Minibinder variants against a PIN domain-containing protein from Halobacteria

Target sequence: MTPRSDSTAWVADSGLFIACGRQENTKYTALERFATQNHITLIIPQHVYEELTGAPAQSTPGQIPIDSAITSGWVTVAEELDYTNSTIATVMDRTRSYIANSSNRPEDQIERADTALAGIAVQLLLQGSAPSVCLVTTDTDAGQGIVTAVEAAGFTDQITFKDGFELIESIT

Starting binder: GLTRDEQFRLVVRAMARFFRRARRFRPRNGANRRAAARKPEGEYTPAERRAAAQRAPYQARRYQYYYLLDRLFQ

Computed backbone of the complex, before any changes:
């Protein structure tokens, strides 16, 4: 699928949806309304989908309604990353270093999936799917690391991040 | 003490970090569940039992986070 886009692509992490809670929550309703009224489809990595849904055998009260959001069309799961693309691989490796430094963790504790947001952003920009990316995250150290790595890879002014908590406050 | 909003943000961030790390301890998808459903209750291998035991604390903690989140959101 090749989305037509002269507009910013919005990529989100798990924290945004965790903060919104269940479908009946006013924050969830506000996010859905914000996305649909602005013609935004929030893009999430496969690992974010897996984080939010858990194992199929689980029964968990207050489960995040990500499957409902996908069915309704205001959230979609990103295409698989092309790990053979050197720009994507380089950005993900640089992002790993920035997150490790920002969080005072060794690089070997930063899983490759933790840098997937940066990879997806670069892939969208390389494919021409959007002229720019807005990354929504509740982890500002990761958000800054991703922006820094993506801009250093030649995408200056084509990526920004927004604090997920600030977004929710602005629309509720 | 922390305000209610500050507590909420801390819990959300902690939960997000936990879910990211807990992915490696997720039960496998439907293939593992179908395999488990086919076995009599006493015939799981030691490796299957160890894997389930490793996942149990993470599943319990996941439930506790959803419960805590409900209490903070109302």

All structures and rankings here came from computational predictions of the interface, not from measurements of binding.

1. The F73Y mutant ranked level with the starting design. In binder helix 2, Phe73 had rested against target Ala19. Tyr73 lay against target Cys20 and Gly21 and hydrogen-bonded to the backbone of Ile18 and Gly21, while binder Arg62 lost its bond to the target Leu52 backbone. Gains and losses may have offset each other, and the starting design remained the current lead.

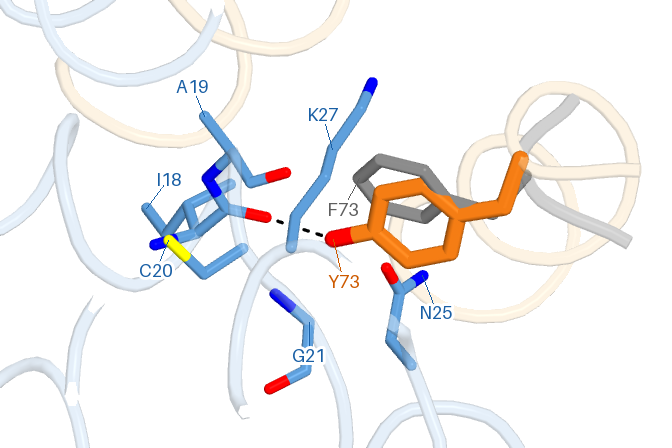
F73Y near target Ile18, Ala19, Cys20 and Gly21, with the old side chain gray, the new one orange and target residues blue. Throughout, dashed lines are the polar contacts of just the one model drawn; only those that persist from model to model count as bonds in the text.

2. Together, R20D, R23K and R24L ranked far lower than the current lead. In binder helix 1, Arg20 had formed a salt bridge with target Asp114, and Arg23 another with target Glu50, while Arg24 had no stable partner. The mutant could not be placed reliably on the target. Putting an aspartate opposite an acidic patch was a plausible cause, although no substitution was tested alone.

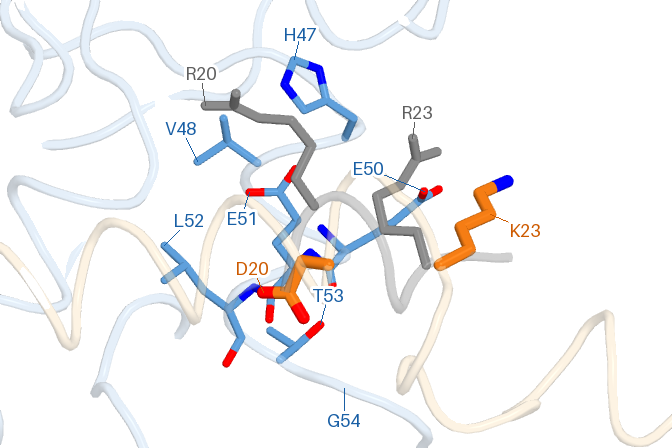
R20D and R23K, with the mutant laid onto the earlier design's pose, near target His47, Glu50 and Glu51.

3. R24P ranked lower. Neither Arg24 nor Pro24 of the binder made a lasting contact with the target, so contacts did not explain the drop. Proline lacks the backbone amide hydrogen that a helix relies on, and it may have distorted helix 1 beside binder Arg23.

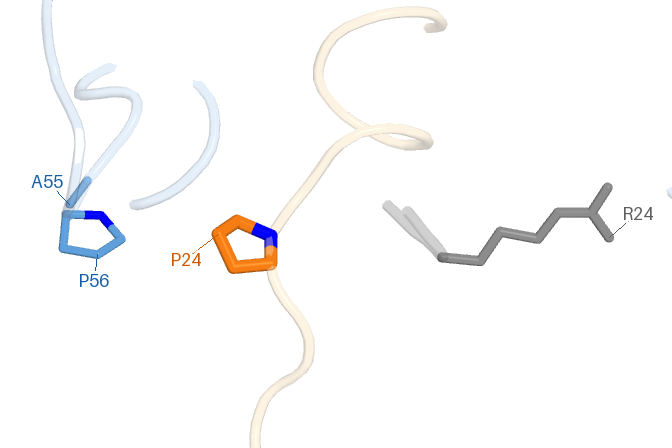
R24P, with the old binder laid onto the new pose, near target Ala55 and Pro56.

4. Combining F8S, R13V and R21W left the ranking about the same. Binder Phe8 had covered target Ala19 and Phe165, whereas Ser8 only grazed Phe165. Binder Val13 sat against target Asp139, replacing the arginine's contacts with Phe165 and the Thr138 backbone. Binder Trp21 removed a positive charge near target Arg105 but scarcely reached Glu111. The pose shifted, with binder Arg9 trading its salt bridge to target Glu169 for one to Asp163, and binder Arg20 gaining one to target Asp13. These may have compensated for the lost packing. The mutant was not kept.

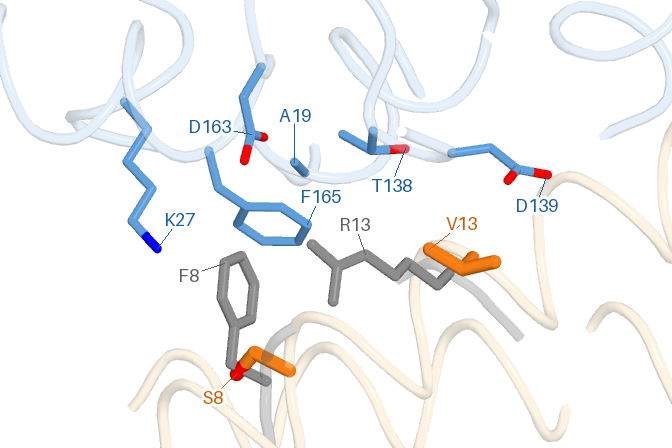
F8S and R13V near target Ala19, Thr138, Asp139 and Phe165.

5. With R9L alone, the design ranked far lower. Binder Arg9, early in helix 1, had lain along target Phe165 and paired with Glu169, and the leucine mutant gave no dependable pose. Leucine cannot form a salt bridge, but without a trustworthy structure the cause of so large a fall remained uncertain.

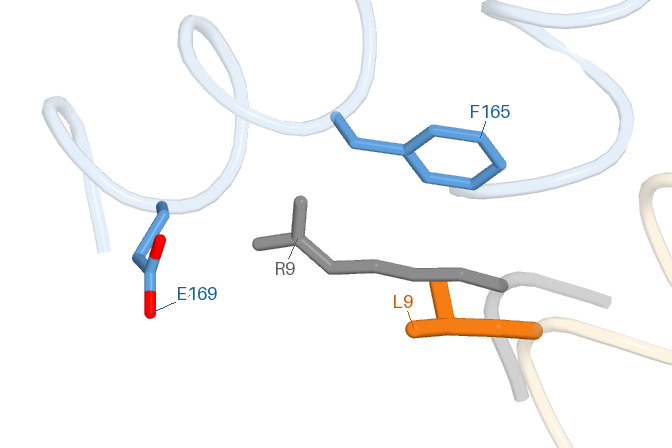
R9L near target Phe165 and Glu169.

6. F73Q ranked higher and became the current lead. Binder Gln73 gave up the phenylalanine's contact with target Ala19 and found no stable replacement. The only gain was on the other helix, where binder Arg20 formed a salt bridge with target Asp13. A flexible polar side chain may have suited the end of helix 2 better than either aromatic ring, but the local contacts did not show why.

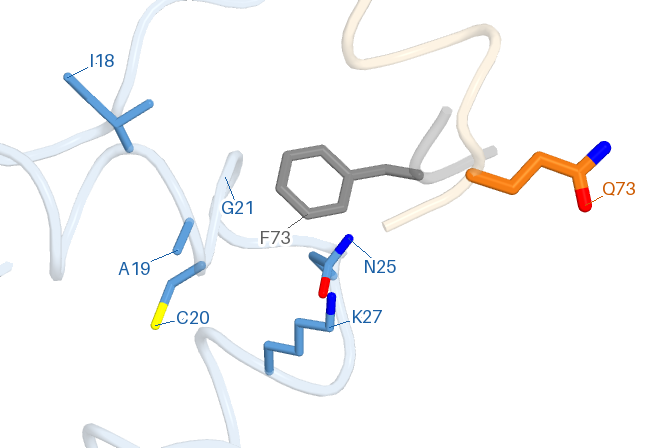
F73Q near target Ala19, Cys20, Gly21 and Lys27.

7. The Y66W mutant ranked higher than the current lead and replaced it. In binder helix 2, Tyr66 had contacted target Thr60, Gly62, Gln63 and Ile64. Trp66 kept target Ile64 and reached across to Ile18, Gly21 and Arg22, suggesting that the larger indole could span two separate stretches of the target chain. As the pose shifted, binder Arg23 settled against target Glu50 and binder Leu69 against target Ile18, while binder Tyr63 left target Pro61.

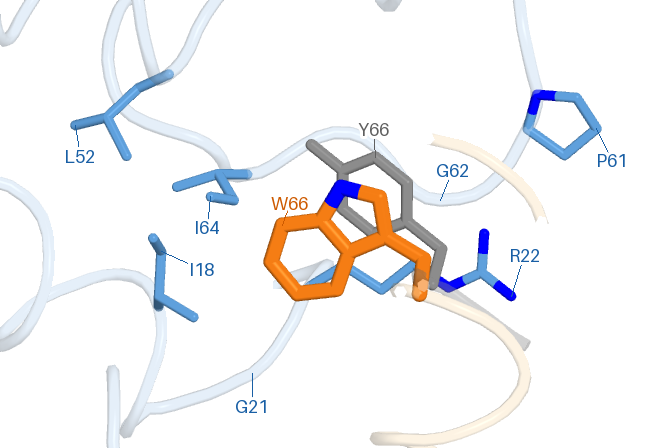
Y66W among target Ile18, Gly21, Arg22 and Ile64.

8. A mutant carrying F8W, A16L and D70T ranked far lower. Binder Trp8 kept target Ala19 and Phe165, added Lys27, Ile168 and Glu169, and hydrogen-bonded to the Ala19 backbone. Binder Leu16 pressed against target Ile18, while Thr70 lost the aspartate's salt bridge to target Arg22. In the altered pose, binder Val12 left target Gly15 and binder Arg13 lost its bond to target Thr138. Extra bulk may have displaced helix 1, or the missing charge pair may have mattered more. Either way, the added contacts did not make a better predicted interface.

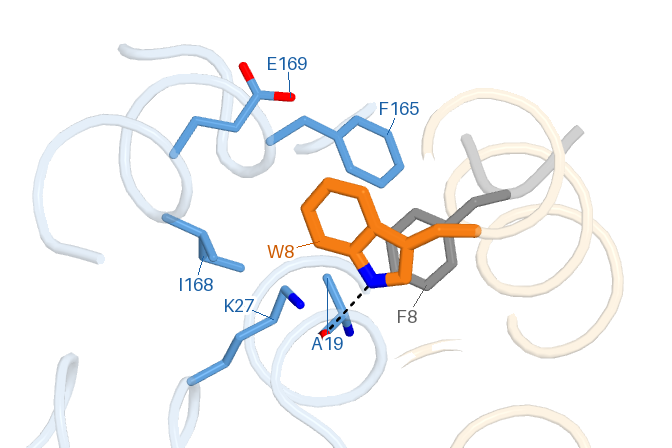
F8W near target Ala19, Lys27, Phe165, Ile168 and Glu169.

9. F19L ranked about even with the current lead and was not retained. Binder Phe19, in helix 1, had touched both target Ile18 and Glu51, and the smaller leucine kept only Glu51. Binder Arg21 gained a salt bridge to target Glu111, while binder Arg23 and Leu69 lost their packing against target Glu50 and Ile18, respectively. An aromatic ring appeared dispensable here.

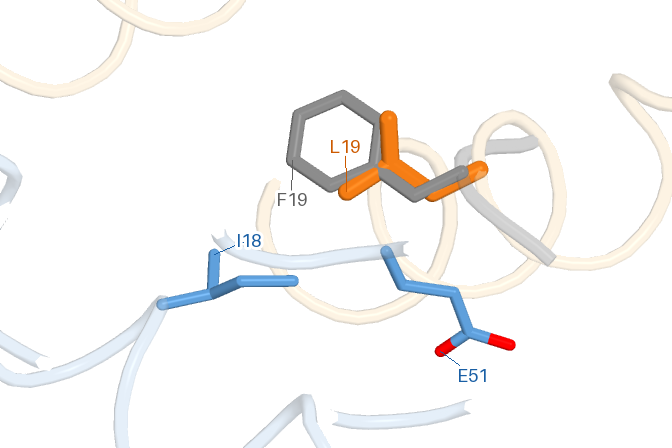
F19L beside target Ile18 and Glu51.

10. P27H, R33L and Y63E together ranked higher, and all were carried forward. Binder Pro27 and Tyr63 had lacked stable partners in the current lead. Now His27 hydrogen-bonded to target Glu50 and leaned on Pro56, and binder Glu63 formed a salt bridge with target Arg22. Binder Leu33 lost the arginine's faint contact with target Ala57. Binder Arg26 also gained a bond to the target Ala55 backbone, and Trp66 one to target Gln63, though binder Arg13 left target Phe165. Both the new polar pairings and the removal of a helical proline could have helped.

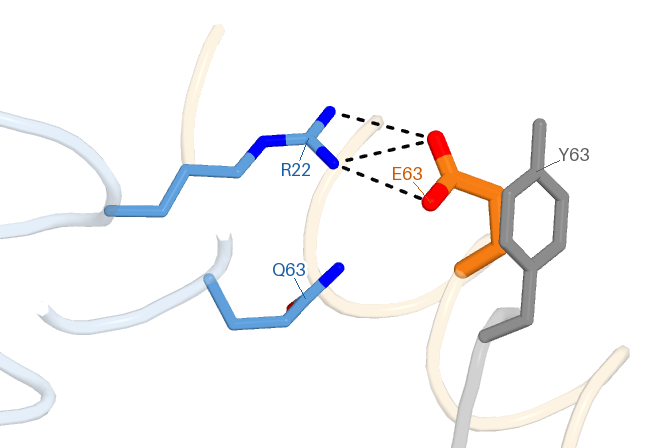
Y63E near target Arg22 and Gln63.

11. The combination of R9P, R23E and Q73M ranked lower. Binder Pro9 still touched target Phe165 but could not pair with Glu169. Binder Arg23 had lain across target His47, Glu50 and Glu51, whereas Glu23 merely brushed target Arg112. Binder Met73 exchanged a hydrogen bond to target Lys27 for packing against Gly21 and Lys27. Binder Arg20 and Arg26 lost polar contacts around target Glu50 and Glu51 as well. Charge reversal at that acidic patch and a proline in helix 1 were both likely liabilities.

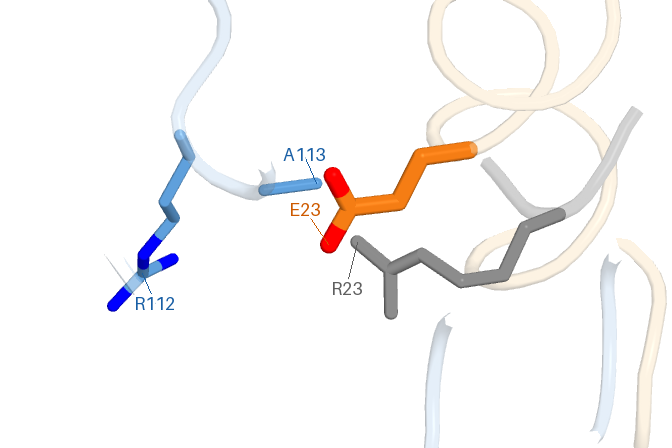
R23E, with the old binder laid onto the new pose, near target Arg112 and Ala113.

12. With G30E, R55L and R62E, the mutant ranked higher and became the current lead. Binder Glu30 rested on target Pro56, where glycine had offered no contact. In helix 2, Leu55 lost a glancing contact with target Ala57 and Gln58, and Glu62 only grazed Gln58, giving up the arginine's bonds to the target Glu51 and Leu52 backbone. Binder Arg26 gained a bond to the target Pro56 backbone, and binder Leu33 met target Ala57. Replacing glycine may have steadied helix 1 against this loop, though the substitutions were not separated.

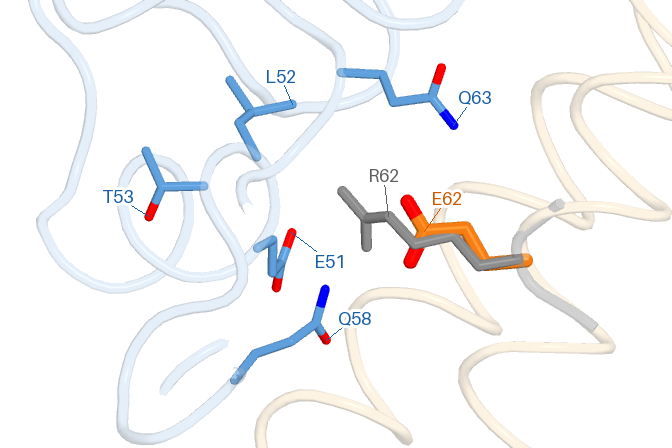
R62E near target Glu51, Leu52 and Gln58.

13. F8I, R9A and E62R jointly ranked on a par with the current lead, which stayed in place. Binder Ile8 hardly reached target Phe165, and Ala9 touched that ring without the former salt bridge to target Glu169. Binder Arg62 recovered its bonds to the target Glu51 and Leu52 backbone, perhaps balancing those losses. Arg9 was therefore replaceable in this setting, so loss of its charge was probably not the whole explanation for R9L.

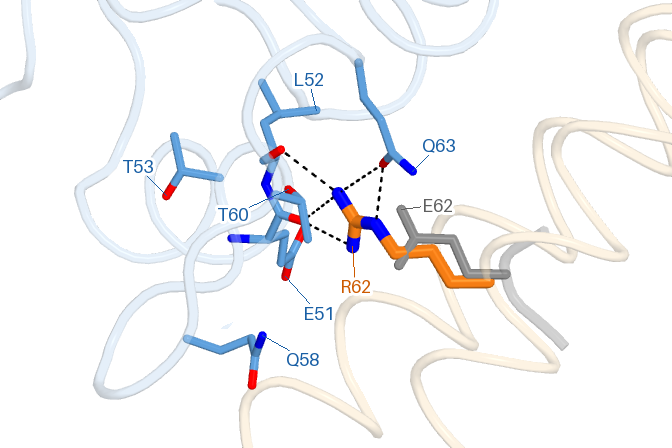
E62R near target Glu51, Leu52 and Gln58.

14. L69M made no appreciable difference to the ranking and was set aside. Binder Leu69, in helix 2, had sat against target Ile18, which methionine only skimmed. A close fit at this position seemed to contribute little.

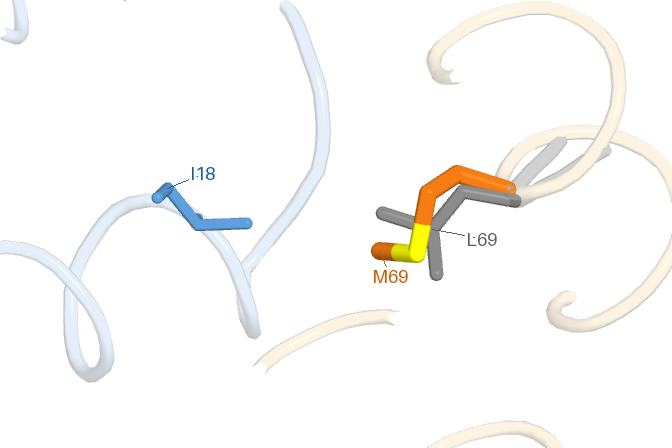
L69M beside target Ile18.

15. The mutant with Q7L, E30L and Y67E ranked about the same and was not adopted. Binder position 7 still had no stable partner, and position 67 only brushed target Arg22 with either side chain. Binder Leu30 kept the contact with target Pro56 and added Ala57. This suggested that position 30 offered packing surface or helix stability and did not need a negative charge.

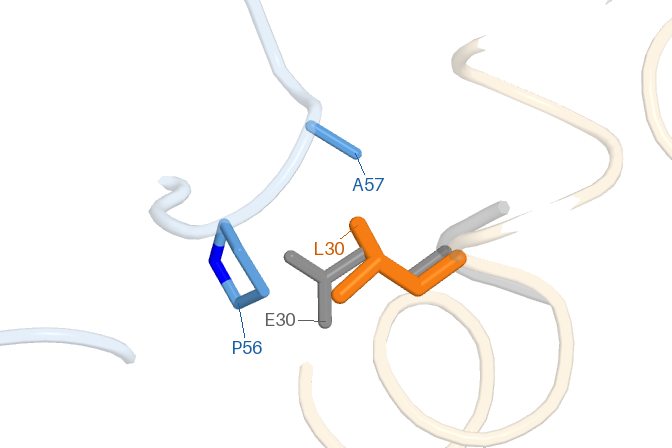
E30L beside target Pro56 and Ala57.

16. Introducing M15W, R20K and R23I gave a mutant that ranked far lower. Binder Trp15 contacted target Ile18 as methionine had, and Lys20 formed its salt bridge with target Asp13 instead of Asp114. Binder Ile23 still touched target Glu50 and Glu51 but lost His47 and the salt bridge to Glu50. Nearby, binder Arg26 lost its bonds to the target Glu50 and Pro56 backbone. A weakened polar network there was a plausible cause, although the other substitutions could also have contributed.

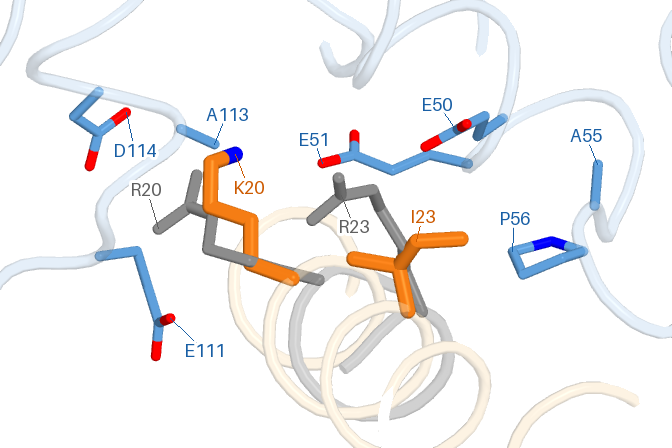
R20K and R23I near target Glu50, Glu51, Glu111 and Asp114.

The best design overall was mutant 12, which carried P27H, G30E, R33L, R55L, R62E, Y63E, Y66W and F73Q. It ranked far higher than the starting design, and its interface was predicted with confidence.

Final binder: GLTRDEQFRLVVRAMARFFRRARRFRHRNEANLRAAARKPEGEYTPAERRAAAQLAPYQAREEQYWYLLDRLQQ

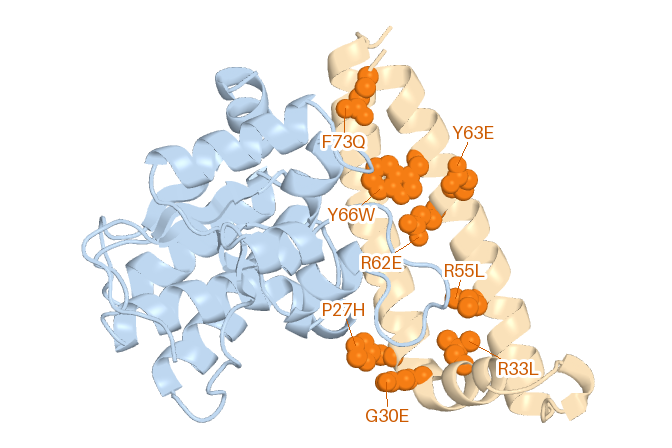
The whole final complex, with the target pale blue, the binder pale orange and side chains that differ from the start as orange spheres.

Against this target, the predictions favored a helix 1 that presented arginines to acidic residues: binder Arg20 to target Asp114, Arg23 to Glu50 and Arg24 to Glu111. Every mutant that replaced Arg23 ranked lower, though always with other substitutions present. Further along, binder Arg26 hydrogen-bonded to the backbone of the target loop from Gly54 to Pro56, while binder His27, Glu30 and Leu33 covered target Pro56 and Ala57. Binder Phe8, Val12, Met15 and Phe19 supplied a nonpolar face for target Ile18, Ala19 and Phe165, with smaller residues tolerated at positions 8 and 19. Arginine was the safest choice at binder position 9, subject to context.

On helix 2, the predictions favored tryptophan at position 66, reaching from target Gly21 to Ile64, and glutamine over an aromatic residue at 73. The best design also placed acidic side chains at 63 and 70 beside target Arg22. The predictions disfavored proline at binder position 24 and leucine at 9. Less certainly, because the evidence came from combined substitutions, they argued against acidic residues at 20 or 23, added bulk at 8 and 16, and loss of the charge at 70.